Biochemist: The target is an EVE domain-containing protein from Chlorobiales.

Its sequence: MNFFLLKTEPDDYNIDALARDGETLWDGVENALALKHLRAVKKGDKCFIYHTGKEKRIVGLAEAVADASNEKDATCQLKFLEKFATPLSLAEMKNIDVFQAFELLRLPRLSVMPVPAAIVQEILKRVR

The starting design, a 90-residue minibinder: SELEAERYQAALEAFRARYEELKAMAEAEATKEVLLQIEALIAVIFAYVKQTKSKEYREKFIETFVAVRKLFRKARREYKKRMEAEEENQ

Backbone model:
């Protein structure tokens, strides 16, 4: 089981919409590196949901209910797991050593990325 | 089965026809009612994505879902821009 982080513009689709829907098909990923990461998602993998724009914070957790599908229009079926009581901001992460290697900080335009185990543990400690 | 394939094909054609109808309505004016109808179509197509046993048809329903969701995002942005402009002019 692996963890990923998925970015979304909250005005287009946010954590509350995912919670309302229960499940969705994650789509609209066009960048080649992001597509490579999305296609690597397997059933049971967890996905942090990150709100872009003015919010810039990790806000929730979803789970892949099937392997990522369709090579042309790569998508991933996700179910809502949790909306975090204490979202973790990009500004906070920039001041914490473990996050300095995190692709979220290093590649600001990347919308889908793997999250290494040490970073997963640090995120979960802070958002709960 | 051949009967299942005919059912999937009919649904796919209906979804695509509805998509074209909603696209035309949104291009004329992206109202709240139009956005609700696009969301309803998204939900129905997603139900077919989840339940379709045929890999070939599931991929076609996914393709249709993606197109409709793209229409929704565009229409919602246009709706929000209009609403924000109207609020500033009040």
């Amino acid at each position: 089981m692996n963890f990923f982080l998925l970015k979304t513009e909250p005005d287009d689709y946010n954590i509350d919409a995912l919670a309302r829907d229960g499940e969705t098909l994650w789509d609209g990923v066009e960048n080649a590196l992001a597509l490579k990461h999305l296609r690597a998602v397997k059933k049971g993998d967890k996905c942090f949901i990150y709100h872009t724009g003015k919010e810039k914070r990790i806000v929730g957790l979803a789970e892949a209910v099937a392997d990522a599908s369709n090579e042309k229009d790569a998508t991933c079926q996700l179910k809502f797991l949790e909306k975090f009581a204490t979202p973790l901001s990009l500004a906070e992460m920039k001041n914490i050593d473990v996050f300095q290697a995190f692709e979220l900080l290093r590649l600001p335009r990347l919308s889908v990325m793997p999250v290494p185990a040490a970073i997963v543990q640090e995120i979960l400690k802070r958002v709960r | 089965s051949e009967l299942e394939a005919e059912r999937y094909q009919a649904a796919l054609e209906a979804f695509r026809a509805r998509y074209e109808e909603l696209k035309a309505m949104a291009e004329a004016e992206a109202t709240k009612e139009v956005l609700l109808q696009i969301e309803a179509l998204i939900a129905v197509i997603f139900a077919y994505v989840k339940q379709t046993k045929s890999k070939e048809y599931r991929e076609k329903f996914i393709e249709t879902f993606v197109a409709v969701r793209k229409l929704f995002r565009k229409a919602r942005r246009e709706y929000k821009k209009r609403m924000e402009a109207e609020e500033e002019n009040q």

What is the site like?

Structural biologist: It is a largely acidic surface of strands and loops. Binder helices 2 and 3 lie against strand residues E23, T24, L25 and Q77 of the target and reach its loop aspartates D11, D12, D27 and D73. All structures and outcomes here are computed predictions, untested by experiment.

Biochemist: What does the first trial, E39G+R73Q, do?

Structural biologist: E39 starts in a salt bridge with target R20, and R73 with target D27. The variant ranks worse. Both bridges go, while Q73 rests on target D12 and R76 hydrogen-bonds to that residue's backbone. The new contacts probably cannot replace the lost charge pairing.

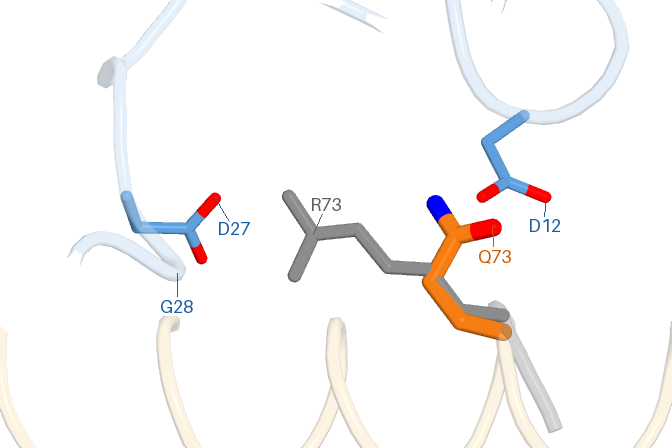
R73Q near target D12 and D27, with the old side chain gray, the new one orange and target residues blue. The close-ups each come from a single predicted structure, whose polar contacts are dashed; the discussion ignores those that don't recur across predictions.

Biochemist: And I62F+R73H+R76K+K80V?

Structural biologist: I62 sits on target L25, R73 pairs with target D27, R76 grazes target D11 and D12, and K80 pairs with target D11. The predicted effect is strongly negative. No reliable pose emerges, perhaps because positive charge is withdrawn from the acidic loops.

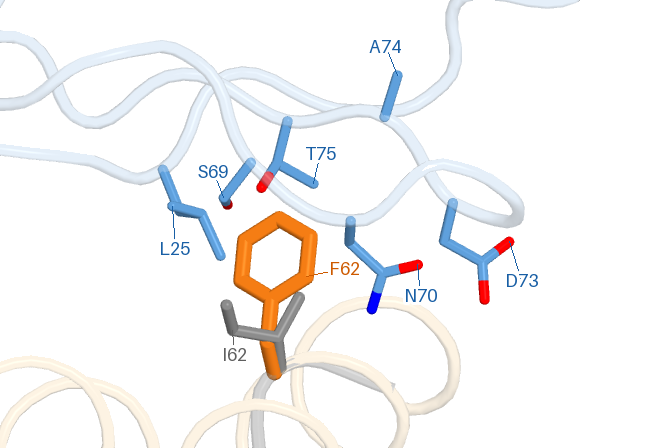
I62F near target L25 and D73, overlaid on the incumbent's pose.

Biochemist: What about A43H+F72Y?

Structural biologist: Neither original residue touches the target steadily. This design is predicted to bind better and becomes the incumbent. H43 hydrogen-bonds to target D21, and Y72 brushes target D12. Hydrogen-bond donors plausibly suit these carboxylates, though the credit cannot be divided.

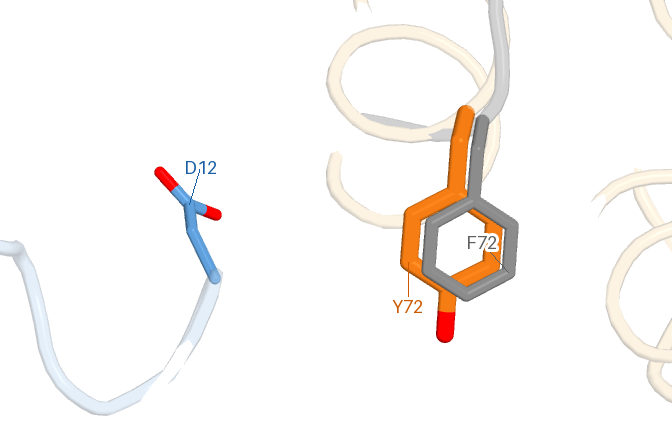
F72Y beside target D12.

Biochemist: How does F46Y+I62Q fare?

Structural biologist: F46 lies across target E23, T24, L25 and Q77, and I62 shares that leucine. The ranking hardly moves, so the incumbent stays. Y46 hydrogen-bonds to target E23 and Q77, and Q62 still meets the leucine, but contacts with target E71 and D73 lapse. Gains and losses may cancel.

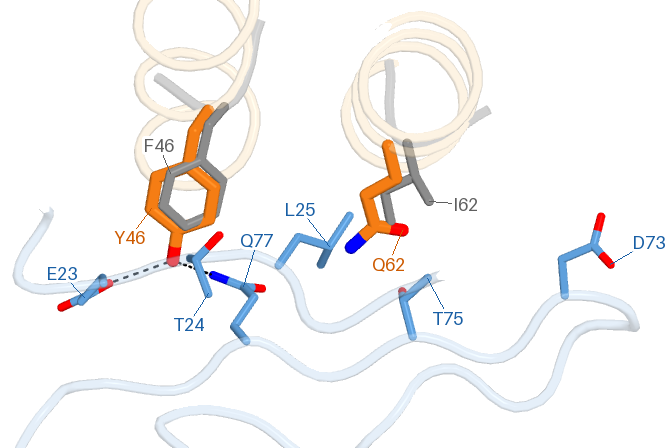
F46Y+I62Q with target E23, L25 and Q77.

Biochemist: And K50H+R69N?

Structural biologist: In the incumbent, K50 only skims target E23 and Q77. R69 hydrogen-bonds to the target's T24 and L25 backbone and salt-bridges its D27. The variant ranks far worse. The binder shifts, with H50 hydrogen-bonding to target Q77 and N69 to target D27. Asparagine likely lacks the reach and charge to stand in for arginine.

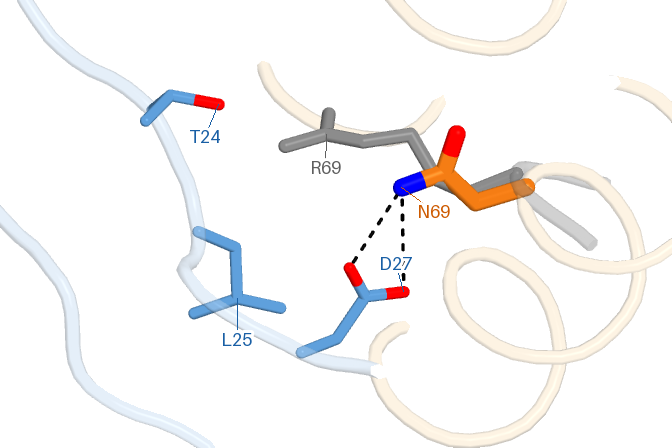
R69N with target T24, L25 and D27.

Biochemist: What comes of F46Y+E59L?

Structural biologist: F46 covers the strand patch, and E59 rests against the like-charged target E71. Predicted binding is essentially unchanged, and neither substitution is kept. Y46 again hydrogen-bonds to target E23 and Q77, L59 stays against target E71, and V66 leaves target D73. Added hydrogen bonds and relieved repulsion seem to bring little net benefit.

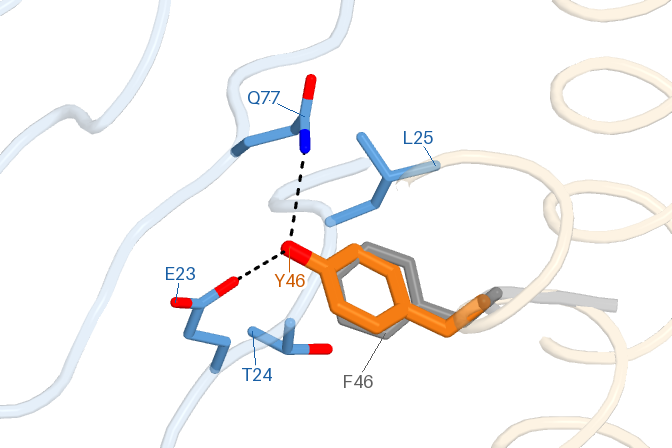
F46Y over target E23, T24, L25 and Q77.

Biochemist: And F46Y+F65L?

Structural biologist: Both phenylalanines press on target L25. The pair is predicted to destabilize the complex greatly. Y46 and L65 still reach that leucine, but R69 loses its hydrogen bond to target T24. Since F46Y is tolerated in other combinations, I suspect the loss of the F65 ring.

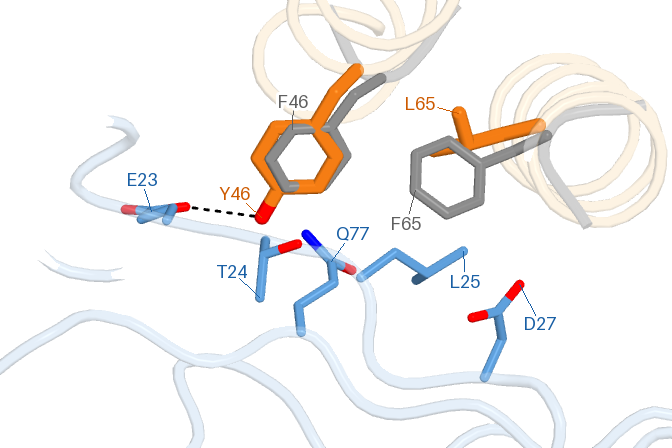
F46Y+F65L around target E23, T24 and L25.

Biochemist: What happens with I45V+R76M?

Structural biologist: I45 has no lasting target contact, while R76 lies against target D11 and hydrogen-bonds to its backbone. The predicted effect is positive, and both substitutions carry forward. M76 only grazes target D11 and D12, but K80 now nestles against target D11. That might help, though the contacts do not clearly explain the gain.

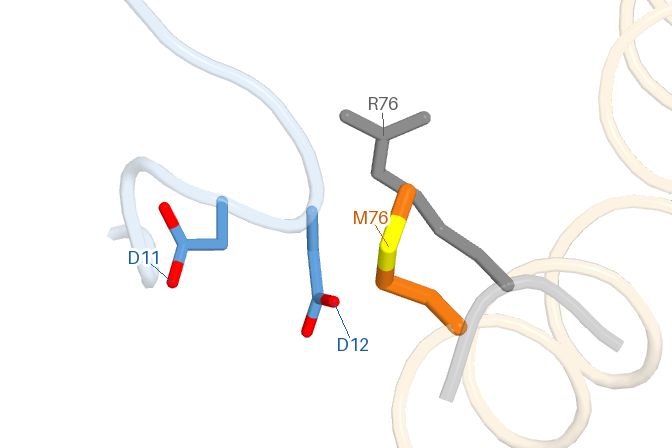
R76M beside target D11 and D12.

Biochemist: How about H43N+K55F+I62Y+F65A?

Structural biologist: H43 hydrogen-bonds to target D21, K55 has no steady partner, and I62 and F65 cover target L25. This ranks far worse. The binder cannot be placed reliably, possibly because removing one ring and adding another spoils the fit around the leucine.

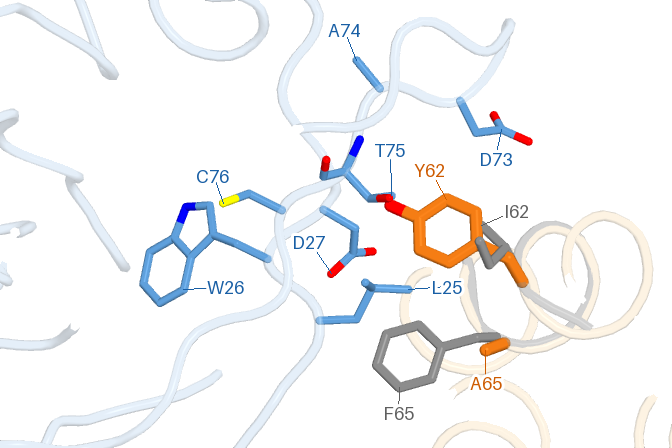
I62Y+F65A near target L25 and W26, overlaid on the incumbent's pose.

Biochemist: And E59D+E88K?

Structural biologist: E59 touches target E71, and E88 makes no regular contact. The variant ranks about level, leaving the incumbent in place. K55 gains a salt bridge to target E71, but D59 remains near that glutamate, so the repulsion probably persists.

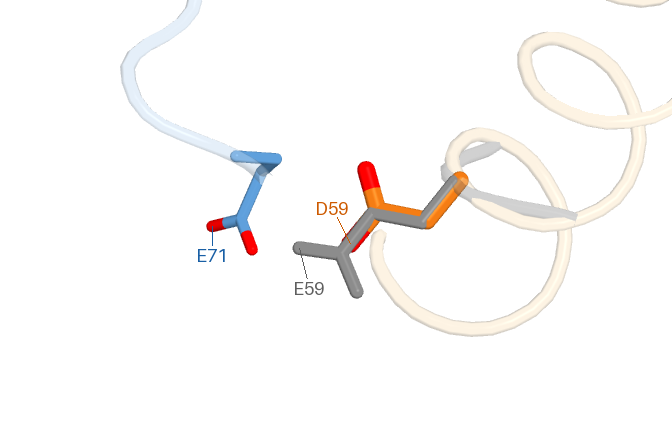
E59D beside target E71.

Biochemist: What does F46I+R73Q do?

Structural biologist: F46 spans the strand patch. R73 leans on target D12 and holds target D27 by a salt bridge and a backbone hydrogen bond. The design is predicted to bind much worse. Its placement is uncertain, and losing the flat ring, the charge or both could be responsible.

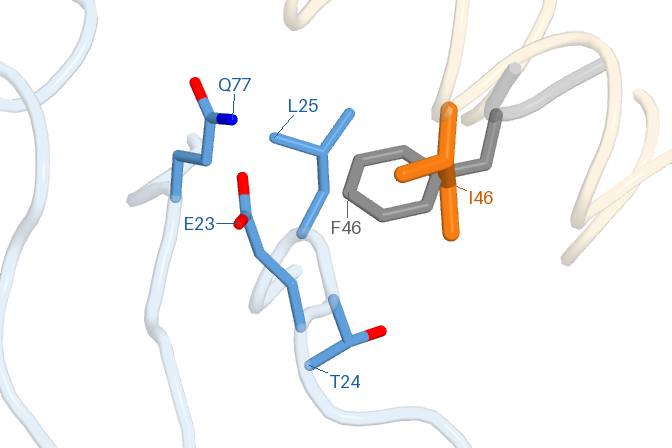
F46I with target E23, T24, L25 and Q77.

Biochemist: And E39Q+F46Y+R69Y+Y72G?

Structural biologist: E39 pairs with target R20, F46 covers the strands, R69 links target T24, L25 and D27, and Y72 brushes target D12. The predicted effect is sharply negative. No dependable pose remains. R69Y is a plausible cause, since tyrosine cannot supply arginine's salt bridge, but glycine may also weaken helix 3.

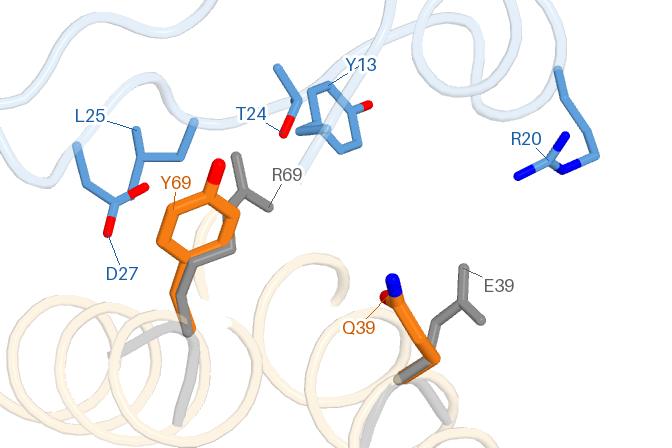
R69Y+E39Q near target R20, T24 and D27, overlaid on the incumbent's pose.

Biochemist: What about E59F+V66H+R73E+K80R?

Structural biologist: E59 meets target E71, V66 target D73, R73 target D12 and D27, and K80 target D11. The variant ranks much worse. There is no trustworthy pose to inspect, but R73E would put a negative charge among aspartates, which likely repel it.

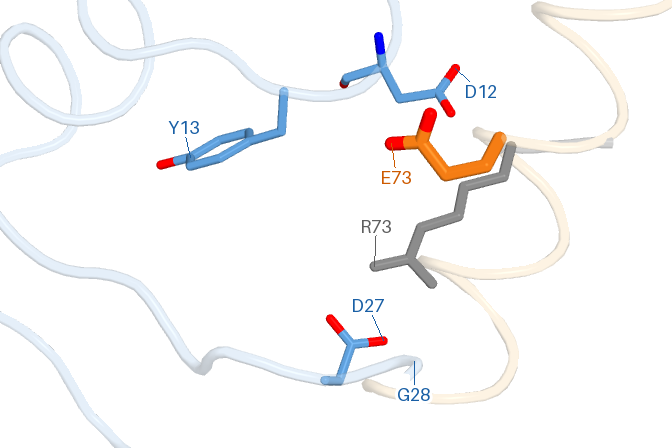
R73E near target D12, Y13 and D27, overlaid on the incumbent's pose.

Biochemist: How does E63H+V66K do?

Structural biologist: E63 sits near the like-charged target D73, which V66 touches. These substitutions are predicted to destabilize the complex substantially. H63 has no steady contact, while K66 salt-bridges target D73 and lies on target D27, where R69 loses its packing. The lysine may be intruding on a more valuable interaction.

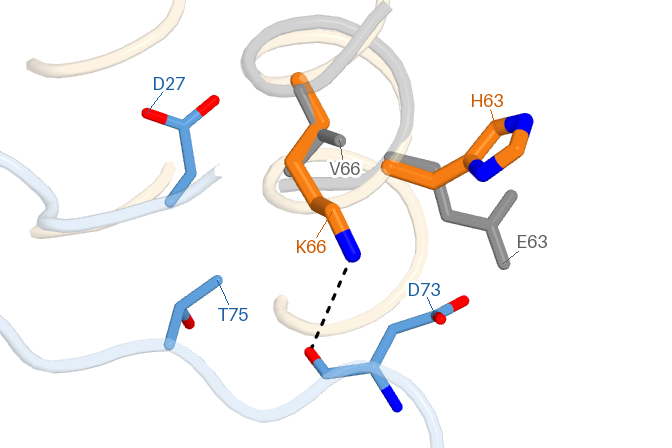
V66K+E63H with target D27, D73 and T75.

Biochemist: And K50E+R73E?

Structural biologist: K50 lightly touches target E23 and Q77, and R73 engages target D12 and D27. Predicted binding is far worse. The binder finds no convincing position, probably because both charge reversals face acidic groups.

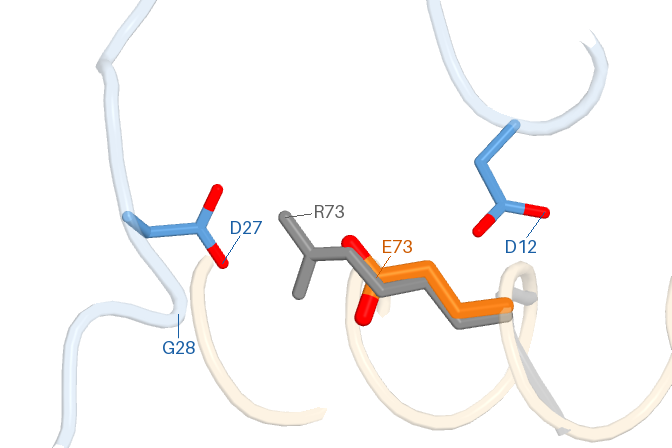
R73E near target D12, D27 and G28, overlaid on the incumbent's pose.

Biochemist: What comes of F46Y+E59Y+F65Q+V66F?

Structural biologist: F46 and F65 share target L25, E59 contacts target E71, and V66 contacts target D73. Here the predicted effect is large and negative. The pose is unresolved. Polar glutamine may cover the leucine poorly, and a bulky residue at 66 could add crowding.

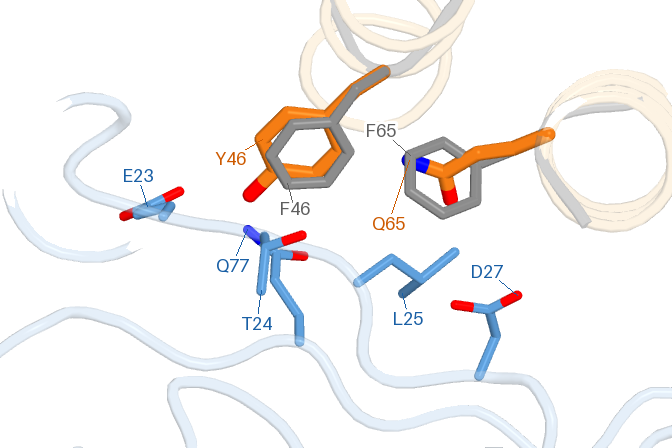
F46Y+F65Q near target E23, L25 and Q77, overlaid on the incumbent's pose.

Biochemist: And Y19V+L36E+E39D+E59D?

Structural biologist: Y19 and L36 have no stable target contact, E39 pairs with target R20, and E59 abuts target E71. This ranks better and becomes the incumbent. None of the new residues contacts the target steadily. Less repulsion at 59 might contribute, but E59D brings no gain alongside E88K, so the cause is unclear.

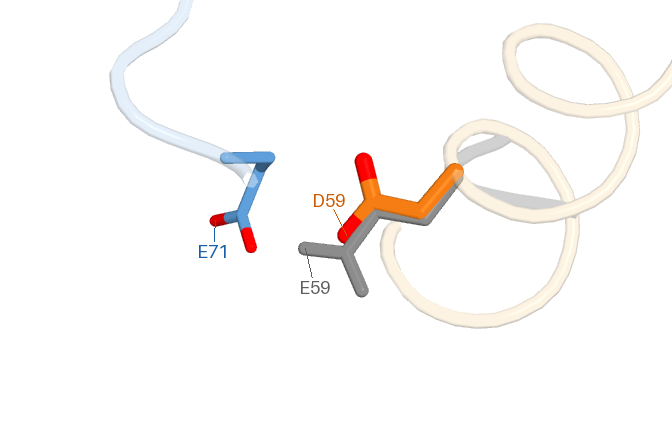
E59D with target E71.

Biochemist: What does F46V+K55R do?

Structural biologist: F46 rests on target E23, T24, L25 and Q77, while K55 just reaches target E71. The variant is predicted to bind far worse. It has no reliable pose, and I suspect valine is too small to cover the patch.

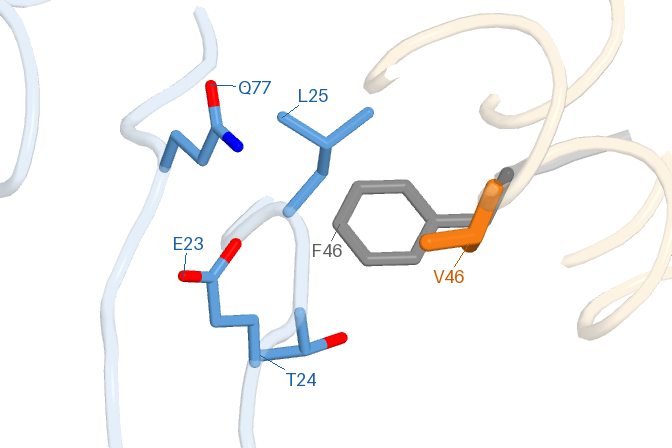
F46V with target E23, T24, L25 and Q77.

Biochemist: Which design is best overall?

Structural biologist: The one carrying Y19V+L36E+E39D+A43H+I45V+E59D+F72Y+R76M. It ranks far better than the start, and its interface is confidently predicted.

Its sequence: SELEAERYQAALEAFRARVEELKAMAEAEATKEVLEQIDALIHVVFAYVKQTKSKEYRDKFIETFVAVRKLYRKAMREYKKRMEAEEENQ

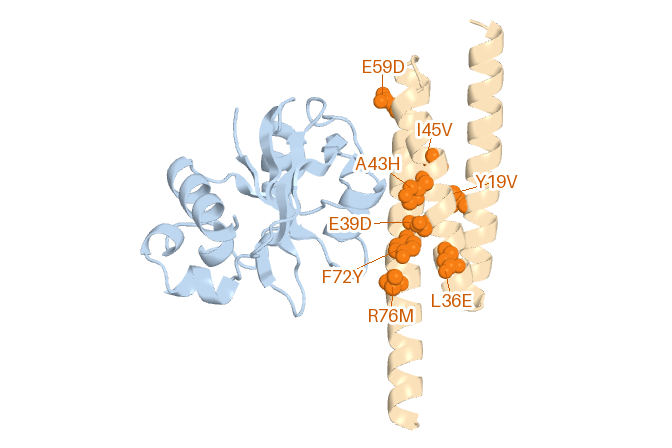
The final complex, with the target pale blue, the binder pale orange and side chains that differ from the start as orange spheres.

Biochemist: So what does this target want from a binder?

Structural biologist: The predictions favor a hydrophobic cover over target L25, made of aromatic rings at binder positions 46 and 65 with I62 alongside. Tyrosine at 46 and glutamine at 62 can be tolerated. Around that cover, they favor partners for the target's aspartates: R69 for target D27 and nearby T24, R73 for target D27 and D12, and K80 for target D11. H43 adds a hydrogen bond to target D21, and Y72 lies against target D12. The salt bridge to target R20 and the charge at 76 appear dispensable.

They disfavor smaller branched residues at 46, losing the ring at 65, and replacing R69 or R73, although each of these comes with other substitutions. Nor is extra positive charge automatically favored on this acidic site: the variant with lysine at 66 gains a salt bridge yet ranks far worse, so a small residue that leaves R69 its room looks safer there.